Engineer: What is the target?

Analyst: It is a PTS EIIB type-4 domain-containing protein from Bacillota, possibly just one domain of it. The binder is a nanobody. No assay lies behind this discussion: structures and binding effects alike are model predictions.

Engineer: The target sequence is: MSLNLVRVDDRLIHGQVLLMWTKVRQGDAIILLVDDELANDPFLKEVFINAGNGLGKKVYIFTVEQAIEKVPKAISGKKKYYLISKKIEQLYLLKKKGVDFGKEIIFGTASKAEGTEKVYNNVYLSPNDMKYCEYLNAQGIDIQFKLIPDEKGLTFKEVQSNYKGG

The starting nanobody is: QVQLVESGGGLVQAGGSLRLSCAASGLTFSLGVMGWFRQAPGKEREFVAAINLKGGPVYADSVKGRFTISRDNSKNTQYLQMNSLKPEDTAVYYCAAVPGRLGLYGEGDLYWGQGTQVTVSS

The predicted pose of the binder on its target:
Amino acid sequence: MSLNLVRVDDRLIHGQVLLMWTKVRQGDAIILLVDDELANDPFLKEVFINAGNGLGKKVYIFTVEQAIEKVPKAISGKKKYYLISKKIEQLYLLKKKGVDFGKEIIFGTASKAEGTEKVYNNVYLSPNDMKYCEYLNAQGIDIQFKLIPDEKGLTFKEVQSNYKGG
Amino acid sequence: QVQLVESGGGLVQAGGSLRLSCAASGLTFSLGVMGWFRQAPGKEREFVAAINLKGGPVYADSVKGRFTISRDNSKNTQYLQMNSLKPEDTAVYYCAAVPGRLGLYGEGDLYWGQGTQVTVSS
Repeated sequence: MSLNLVRVDDRLIHGQVLLMWTKVRQGDAIILLVDDELANDPFLKEVFINAGNGLGKKVYIFTVEQAIEKVPKAISGKKKYYLISKKIEQLYLLKKKGVDFGKEIIFGTASKAEGTEKVYNNVYLSPNDMKYCEYLNAQGIDIQFKLIPDEKGLTFKEVQSNYKGG
Repeated sequence: QVQLVESGGGLVQAGGSLRLSCAASGLTFSLGVMGWFRQAPGKEREFVAAINLKGGPVYADSVKGRFTISRDNSKNTQYLQMNSLKPEDTAVYYCAAVPGRLGLYGEGDLYWGQGTQVTVSS
């Protein structure tokens, strides 16, 4: 409804990439879904607020706990929002709490870390990340792995069929 | 290439004032967010103040009302006016900055100075 882009990006606002998405998806403001550490970091919050201003968009920064209330209120209004989470886990947690954020997730980036497997360009998933994706997909949410709007990408089904588990 | 250099630190008695400066050089772009952190002996680095391009300052609770951050965009310089200093303000103060240009958000974009010592005696 009022969420025109639901995206996972471990950089949150990847400026040139997000600018491309603004060309194909209307958005008046950005909701960033973050962990407690970032939510309590005044300097980094100003950095992301400044990044959104560069795109002409106001930025709101929430933990999952805050988003349970804030996201439903945002999507019931007239403004169009982008919802960008740092990790897929945060969208999983939000869905487990009964928040309806639509039927599409654009999985843009997840950085390499110990125990992760590359599943697409710039996307590394752990076994736990796969479980979160499996849950969301089972709820009828289409997860598309792509960085920019015009690339082919992969569906979650394709990612799942190739994943070895570590 | 890009360098942030702090100045203005020193020894001051409690209740006194210091003004820190942080000048940026080697830039091919403008700075978006500028700020100050401090690290006391045996403690982790902590946030002090930040100021965005539009001049909206944010402060740590421990310094609100005593410290004022400002910036001069024409000189790529930020300032921290520290009044009513307490021994608890003793720390190495670091300036930090992030570019304001589109496409350079967050990743590898955080620049740090080398730090300047502030010592507040009883």

Where is the site?

Analyst: It includes the target's helical stretch from P42 to L55, helical residues G15, Q16 and L19, and loop residues R11 and I13. Numbering is sequential along each chain, with no antibody scheme. At the start, binder residues V33, F37, F47, A50, A96, V98 and L110 surround target F43.

Engineer: The first candidate makes G35Q, N52S and A96N. Binder G35 in CDR1 grazes target F43, N52 in CDR2 grazes E46, and A96 in CDR3 rests against F43. What is the consequence for binding?

Analyst: Predicted binding becomes much weaker, and no reliable pose emerges. Larger polar side chains may crowd the F43 ring, though the three changes can't be separated. The starting design remains the current lead.

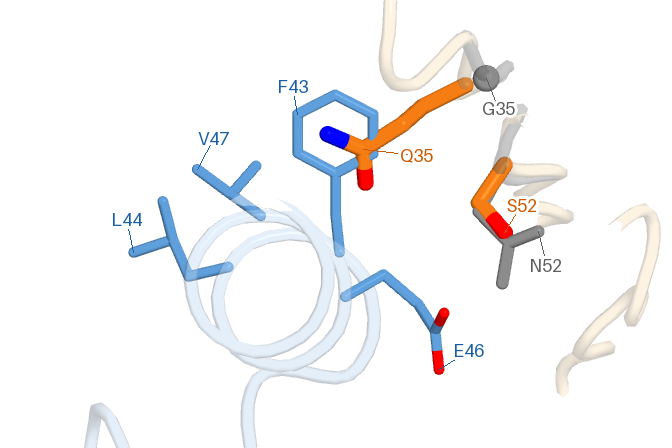
G35Q and N52S on the earlier pose near target F43, E46 and V47, with old side chains gray, new ones orange and target residues blue. These views use one predicted model apiece and draw its polar contacts as dashes; only those that persist from model to model count as bonds in the text.

Engineer: Next come G103N, E107Y and L110R, all in CDR3. G103 brushes target G15 and Q16, E107 has no lasting contact, and L110 lies against F43. Should these be avoided?

Analyst: No, they boost predicted binding, and this becomes the current lead. Y107 packs against target L38, L44 and F48. R110 touches F43 and L44 and forms a salt bridge with D41. N103 has no stable partner, and binder Y105 leaves target I13. The added hydrophobic packing and charge pairing probably help, but neither is isolated.

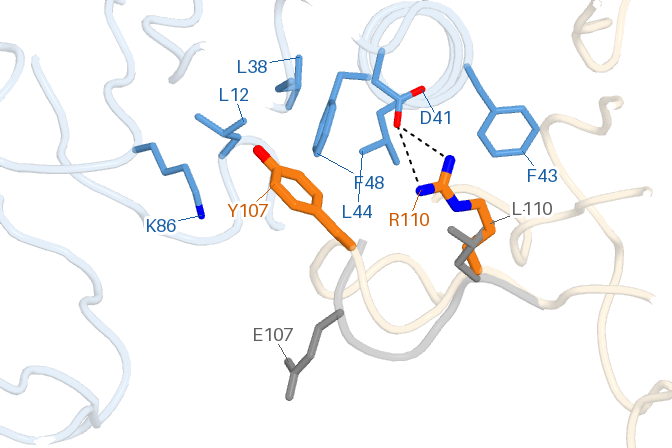
E107Y and L110R near target L38, D41, F43, L44 and F48.

Engineer: Binder A50, in CDR2, now only skims target F43. What is the impact of A50P?

Analyst: Predicted binding strength decreases sharply, leaving no credible pose. Proline lacks a backbone NH and may distort the strand beside F43. A50 stays.

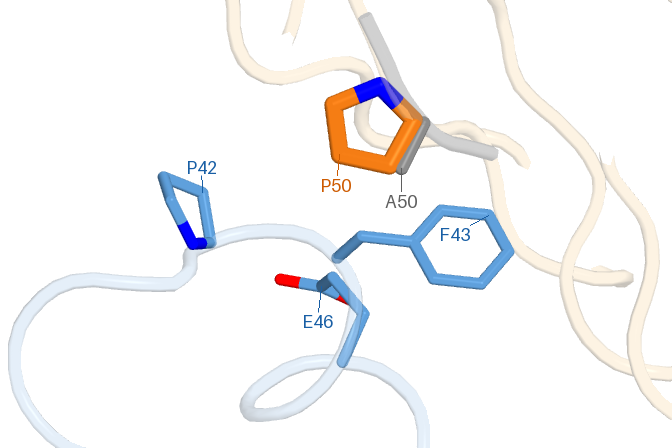
A50P near target P42, F43 and E46.

Engineer: Take R101E, Y105F and R110G in CDR3. R101 has no regular partner, Y105 leans on target R11, and R110 contacts D41, F43 and L44. What happens to binding?

Analyst: It becomes weaker in the prediction, so the current lead stands. F105 packs on target A51 and makes a backbone hydrogen bond with G15, while E101 and G110 hold no contact. Losing the arginine's packing and salt bridge plausibly outweighs what F105 gains.

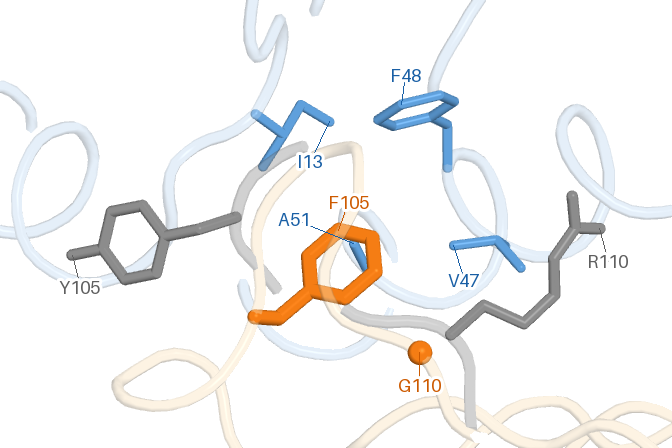
Y105F and R110G, with target I13, V47, F48 and A51.

Engineer: Should A96F with D109W be avoided? Both are in CDR3, where A96 meets target F43 and D109 has no consistent contact.

Analyst: Yes, predicted binding drops steeply, with no dependable pose, and the pair is discarded. A ring at 96 may fill the space target F43 needs, although W109 could also be responsible.

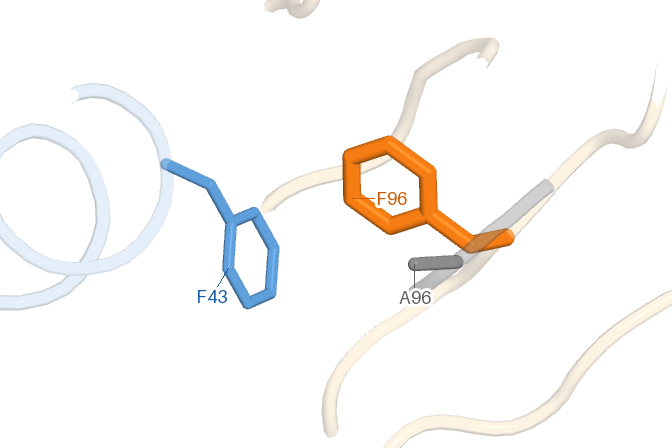
A96F beside target F43.

Engineer: How does R110E alone affect binding strength? The arginine pairs with target D41 and lies against F43 and L44.

Analyst: Modelled strength falls greatly, and the binder has no convincing placement. Glutamate probably turns attraction to D41 into repulsion, which would fit the milder loss in the glycine candidate. R110 stays.

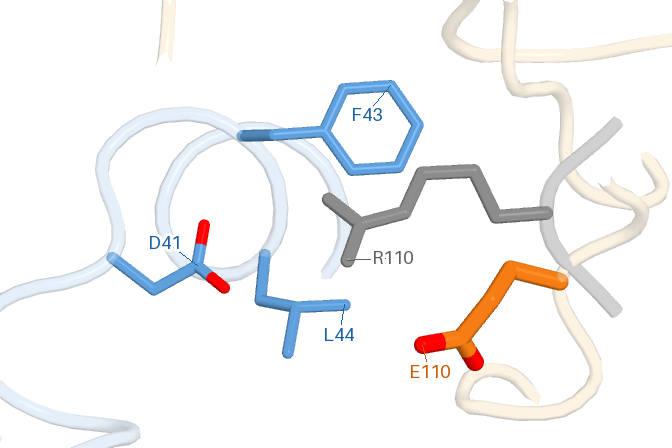
R110E near target D41, F43 and L44.

Engineer: Binder G35 lightly touches target F43, and L53 in CDR2 lightly touches N50. What follows from G35Y and L53D?

Analyst: Binding is predicted to become far weaker, without a trustworthy pose, so neither is kept. Tyrosine may not fit beside F43, but the aspartate's share is unknown.

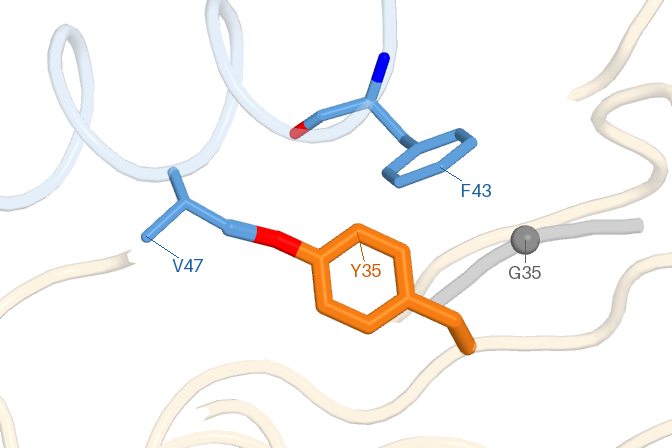
G35Y near target F43 and V47.

Engineer: Should G35K, A96S and L104Q be avoided? G35 and A96 border target F43, and L104 in CDR3 rests on A51.

Analyst: As a set, yes: predicted binding drops heavily and the pose is unresolved. All three put polar groups by nonpolar surface. Glutamine, tyrosine and lysine at 35 each accompany a lost pose, suggesting little room there, though none appears alone. The current lead holds.

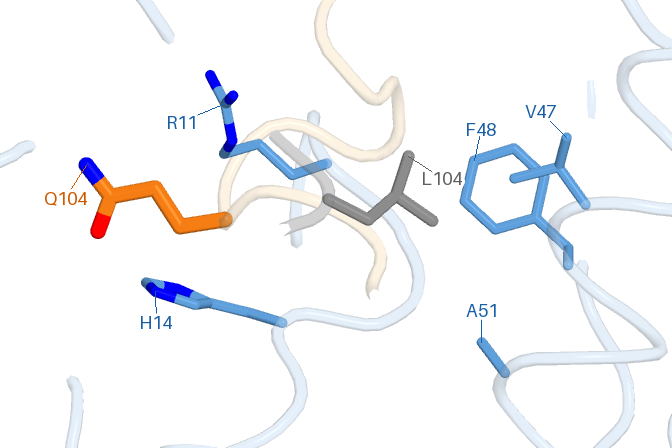
L104Q on the earlier pose, with target R11, V47, F48 and A51.

Engineer: Consider N52S, Y105W and Y107W. N52 grazes target E46 and N50, Y105 touches R11, and Y107 packs against L38, L44 and F48. What is their impact?

Analyst: Predicted binding strength is essentially unaffected, and they aren't carried forward. S52 packs on target N50 and W107 on D10, while W105 has no stable contact and binder R110 leaves L44. The contacts don't explain why so much rearrangement matters so little.

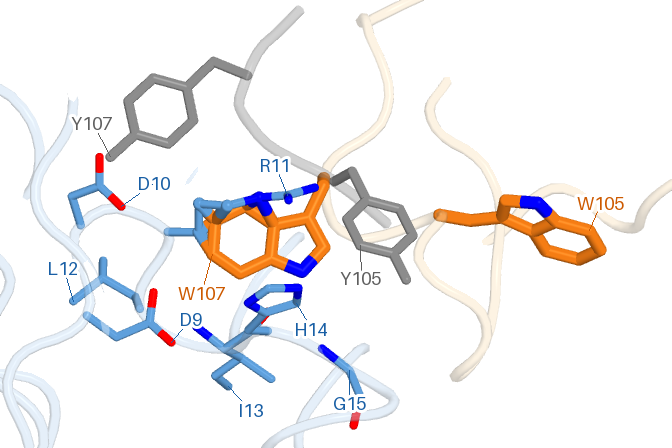
Y107W and Y105W beside target D10, R11, I13 and G15.

Engineer: What does N52R do, given the asparagine's faint contact with target E46 and N50?

Analyst: Predicted binding becomes stronger, giving a new current lead. R52 lies along target E46, I49 and N50 and forms a salt bridge with E46, although binder R110 loses L44. Arginine's length and positive tip seem well matched to this helix face.

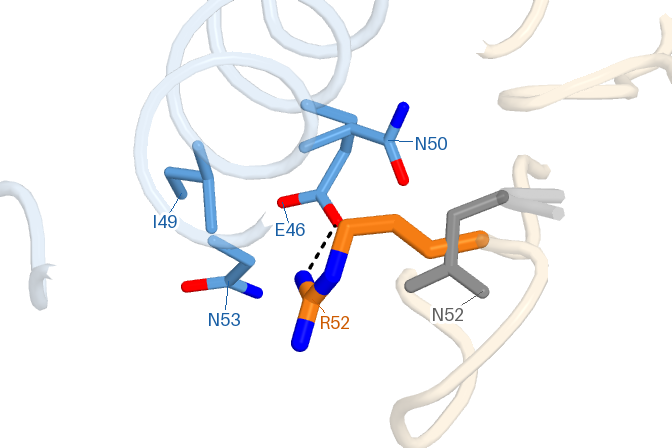
N52R near target E46, I49, N50 and N53.

Engineer: In CDR3, R101 has no lasting contact and L102 sits against target G15. Should R101G with L102P be avoided?

Analyst: No, the pair improves computed binding and joins the current lead. G101 merely brushes target N50, and P102 has no steady partner. Nearby, binder Y105 gains target G15 and L19, while Y107 gives up L44 and gains a backbone hydrogen bond to R11. Glycine and proline may reshape the loop to seat both tyrosines.

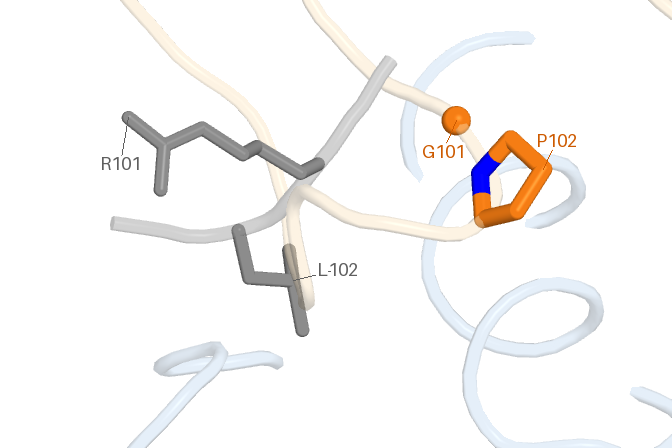
L102P and R101G, with no target residue close enough to be drawn.

Engineer: Y107 now hydrogen-bonds with target R11, backbone included, and packs against R11, V47 and F48. What is the impact of Y107Q?

Analyst: Predicted binding strength decreases. Glutamine keeps hydrogen bonding to R11 but loses the backbone interactions and packing, so polarity alone appears insufficient. Y107 stays.

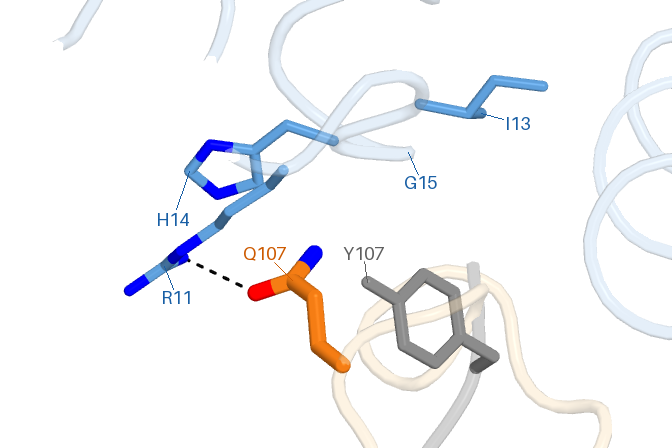
Y107Q near target R11, I13, H14 and G15.

Engineer: What consequence does R52N have in this setting, where the arginine contacts target E46, I49 and N50?

Analyst: Modelled binding becomes much weaker, so R52 is retained. Asparagine just skims E46 and N50, with no salt bridge. Binder Y107 and R110 regain target L44, but Y105 loses L19 and Y107 its backbone-mediated bonds to R11. R52 may therefore help position CDR3 as well.

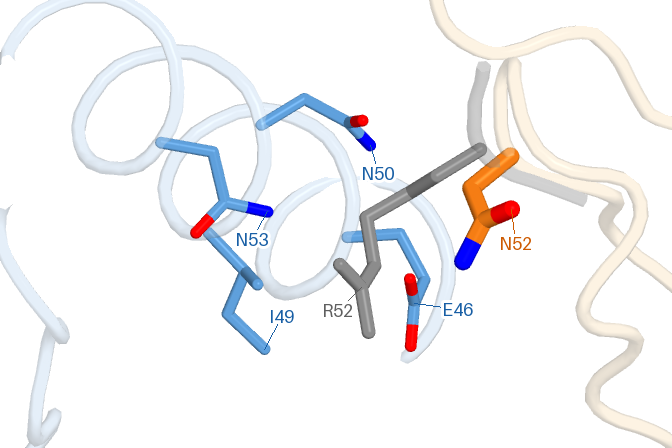
R52N near target E46, I49, N50 and N53.

Engineer: Should V98Y with Y107H be avoided? V98 in CDR3 touches target F43 and V47, and Y107 engages R11, V47 and F48.

Analyst: Yes, predicted binding drops, and the current lead is unchanged. Y98 keeps the valine's partners, but H107 hardly reaches R11. Binder R110 recovers a salt bridge with D41 that the current lead lacks, while A50 loses F43 and Y105 loses L19. The smaller ring at 107 is a likely cause, though Y98 may contribute.

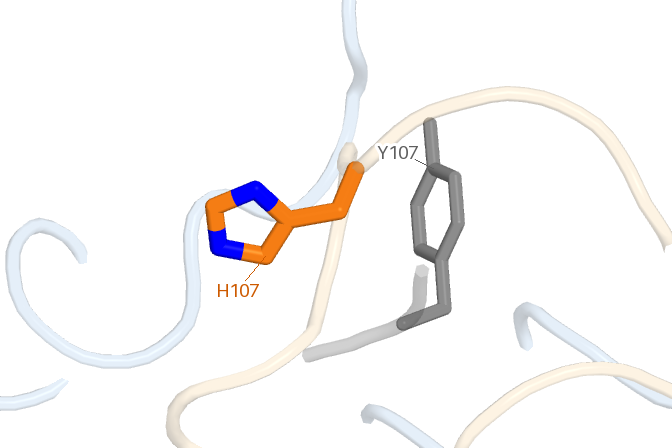
Y107H, with no target residue near enough to be shown.

Engineer: Take R52N, P102L and Y107R. R52 holds target E46, I49 and N50, P102 has no stable contact, and Y107 holds R11, V47 and F48. How is binding strength affected?

Analyst: It decreases greatly in the prediction, and the pose shifts. L102 packs on target G15 and L55 and makes a backbone hydrogen bond with G15. However, N52 has only faint contacts, R107 brings positive charge close to R11, and binder Y105 loses G15 and L19. R52N alone causes a large predicted loss, so the cost of repulsion is uncertain. None is kept.

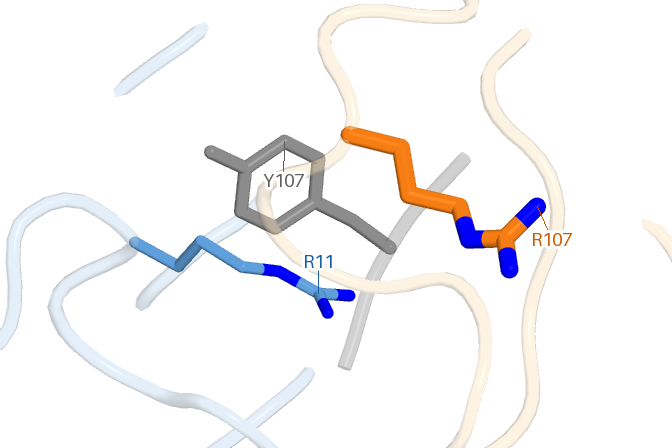
Y107R beside target R11.

Engineer: Which design is best overall?

Analyst: The current lead, carrying N52R, R101G, L102P, G103N, E107Y and L110R. Its predicted binding is far better than the start's, and its modelled interface is confident.

Its sequence is: QVQLVESGGGLVQAGGSLRLSCAASGLTFSLGVMGWFRQAPGKEREFVAAIRLKGGPVYADSVKGRFTISRDNSKNTQYLQMNSLKPEDTAVYYCAAVPGGPNLYGYGDRYWGQGTQVTVSS

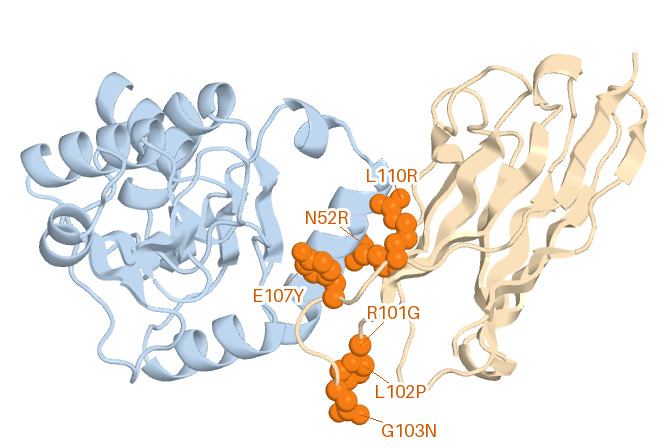
The whole final complex, with the target pale blue, the binder pale orange and side chains that differ from the start as orange spheres.

Engineer: What does this target want from a binder?

Analyst: The predictions favor a nonpolar pocket for target F43, built from binder V33, F37, F47, A50, A96 and V98, with G35 and A96 kept small. They favor a long, positive side chain at 52 for target E46, and arginine at 110, against F43 and sometimes paired with D41. Tyrosine at 107 offers hydrogen bonding to target R11 and packing on V47 and F48, though tryptophan is tolerated in one combination. G101 with P102 appears to support that arrangement, with Y105 against target G15, L19 and L55.

They disfavor proline at 50, negative charge at 110 and glutamine at 107. On evidence from combined changes only, they also argue against larger or polar residues at 35 and 96, and histidine or arginine at 107.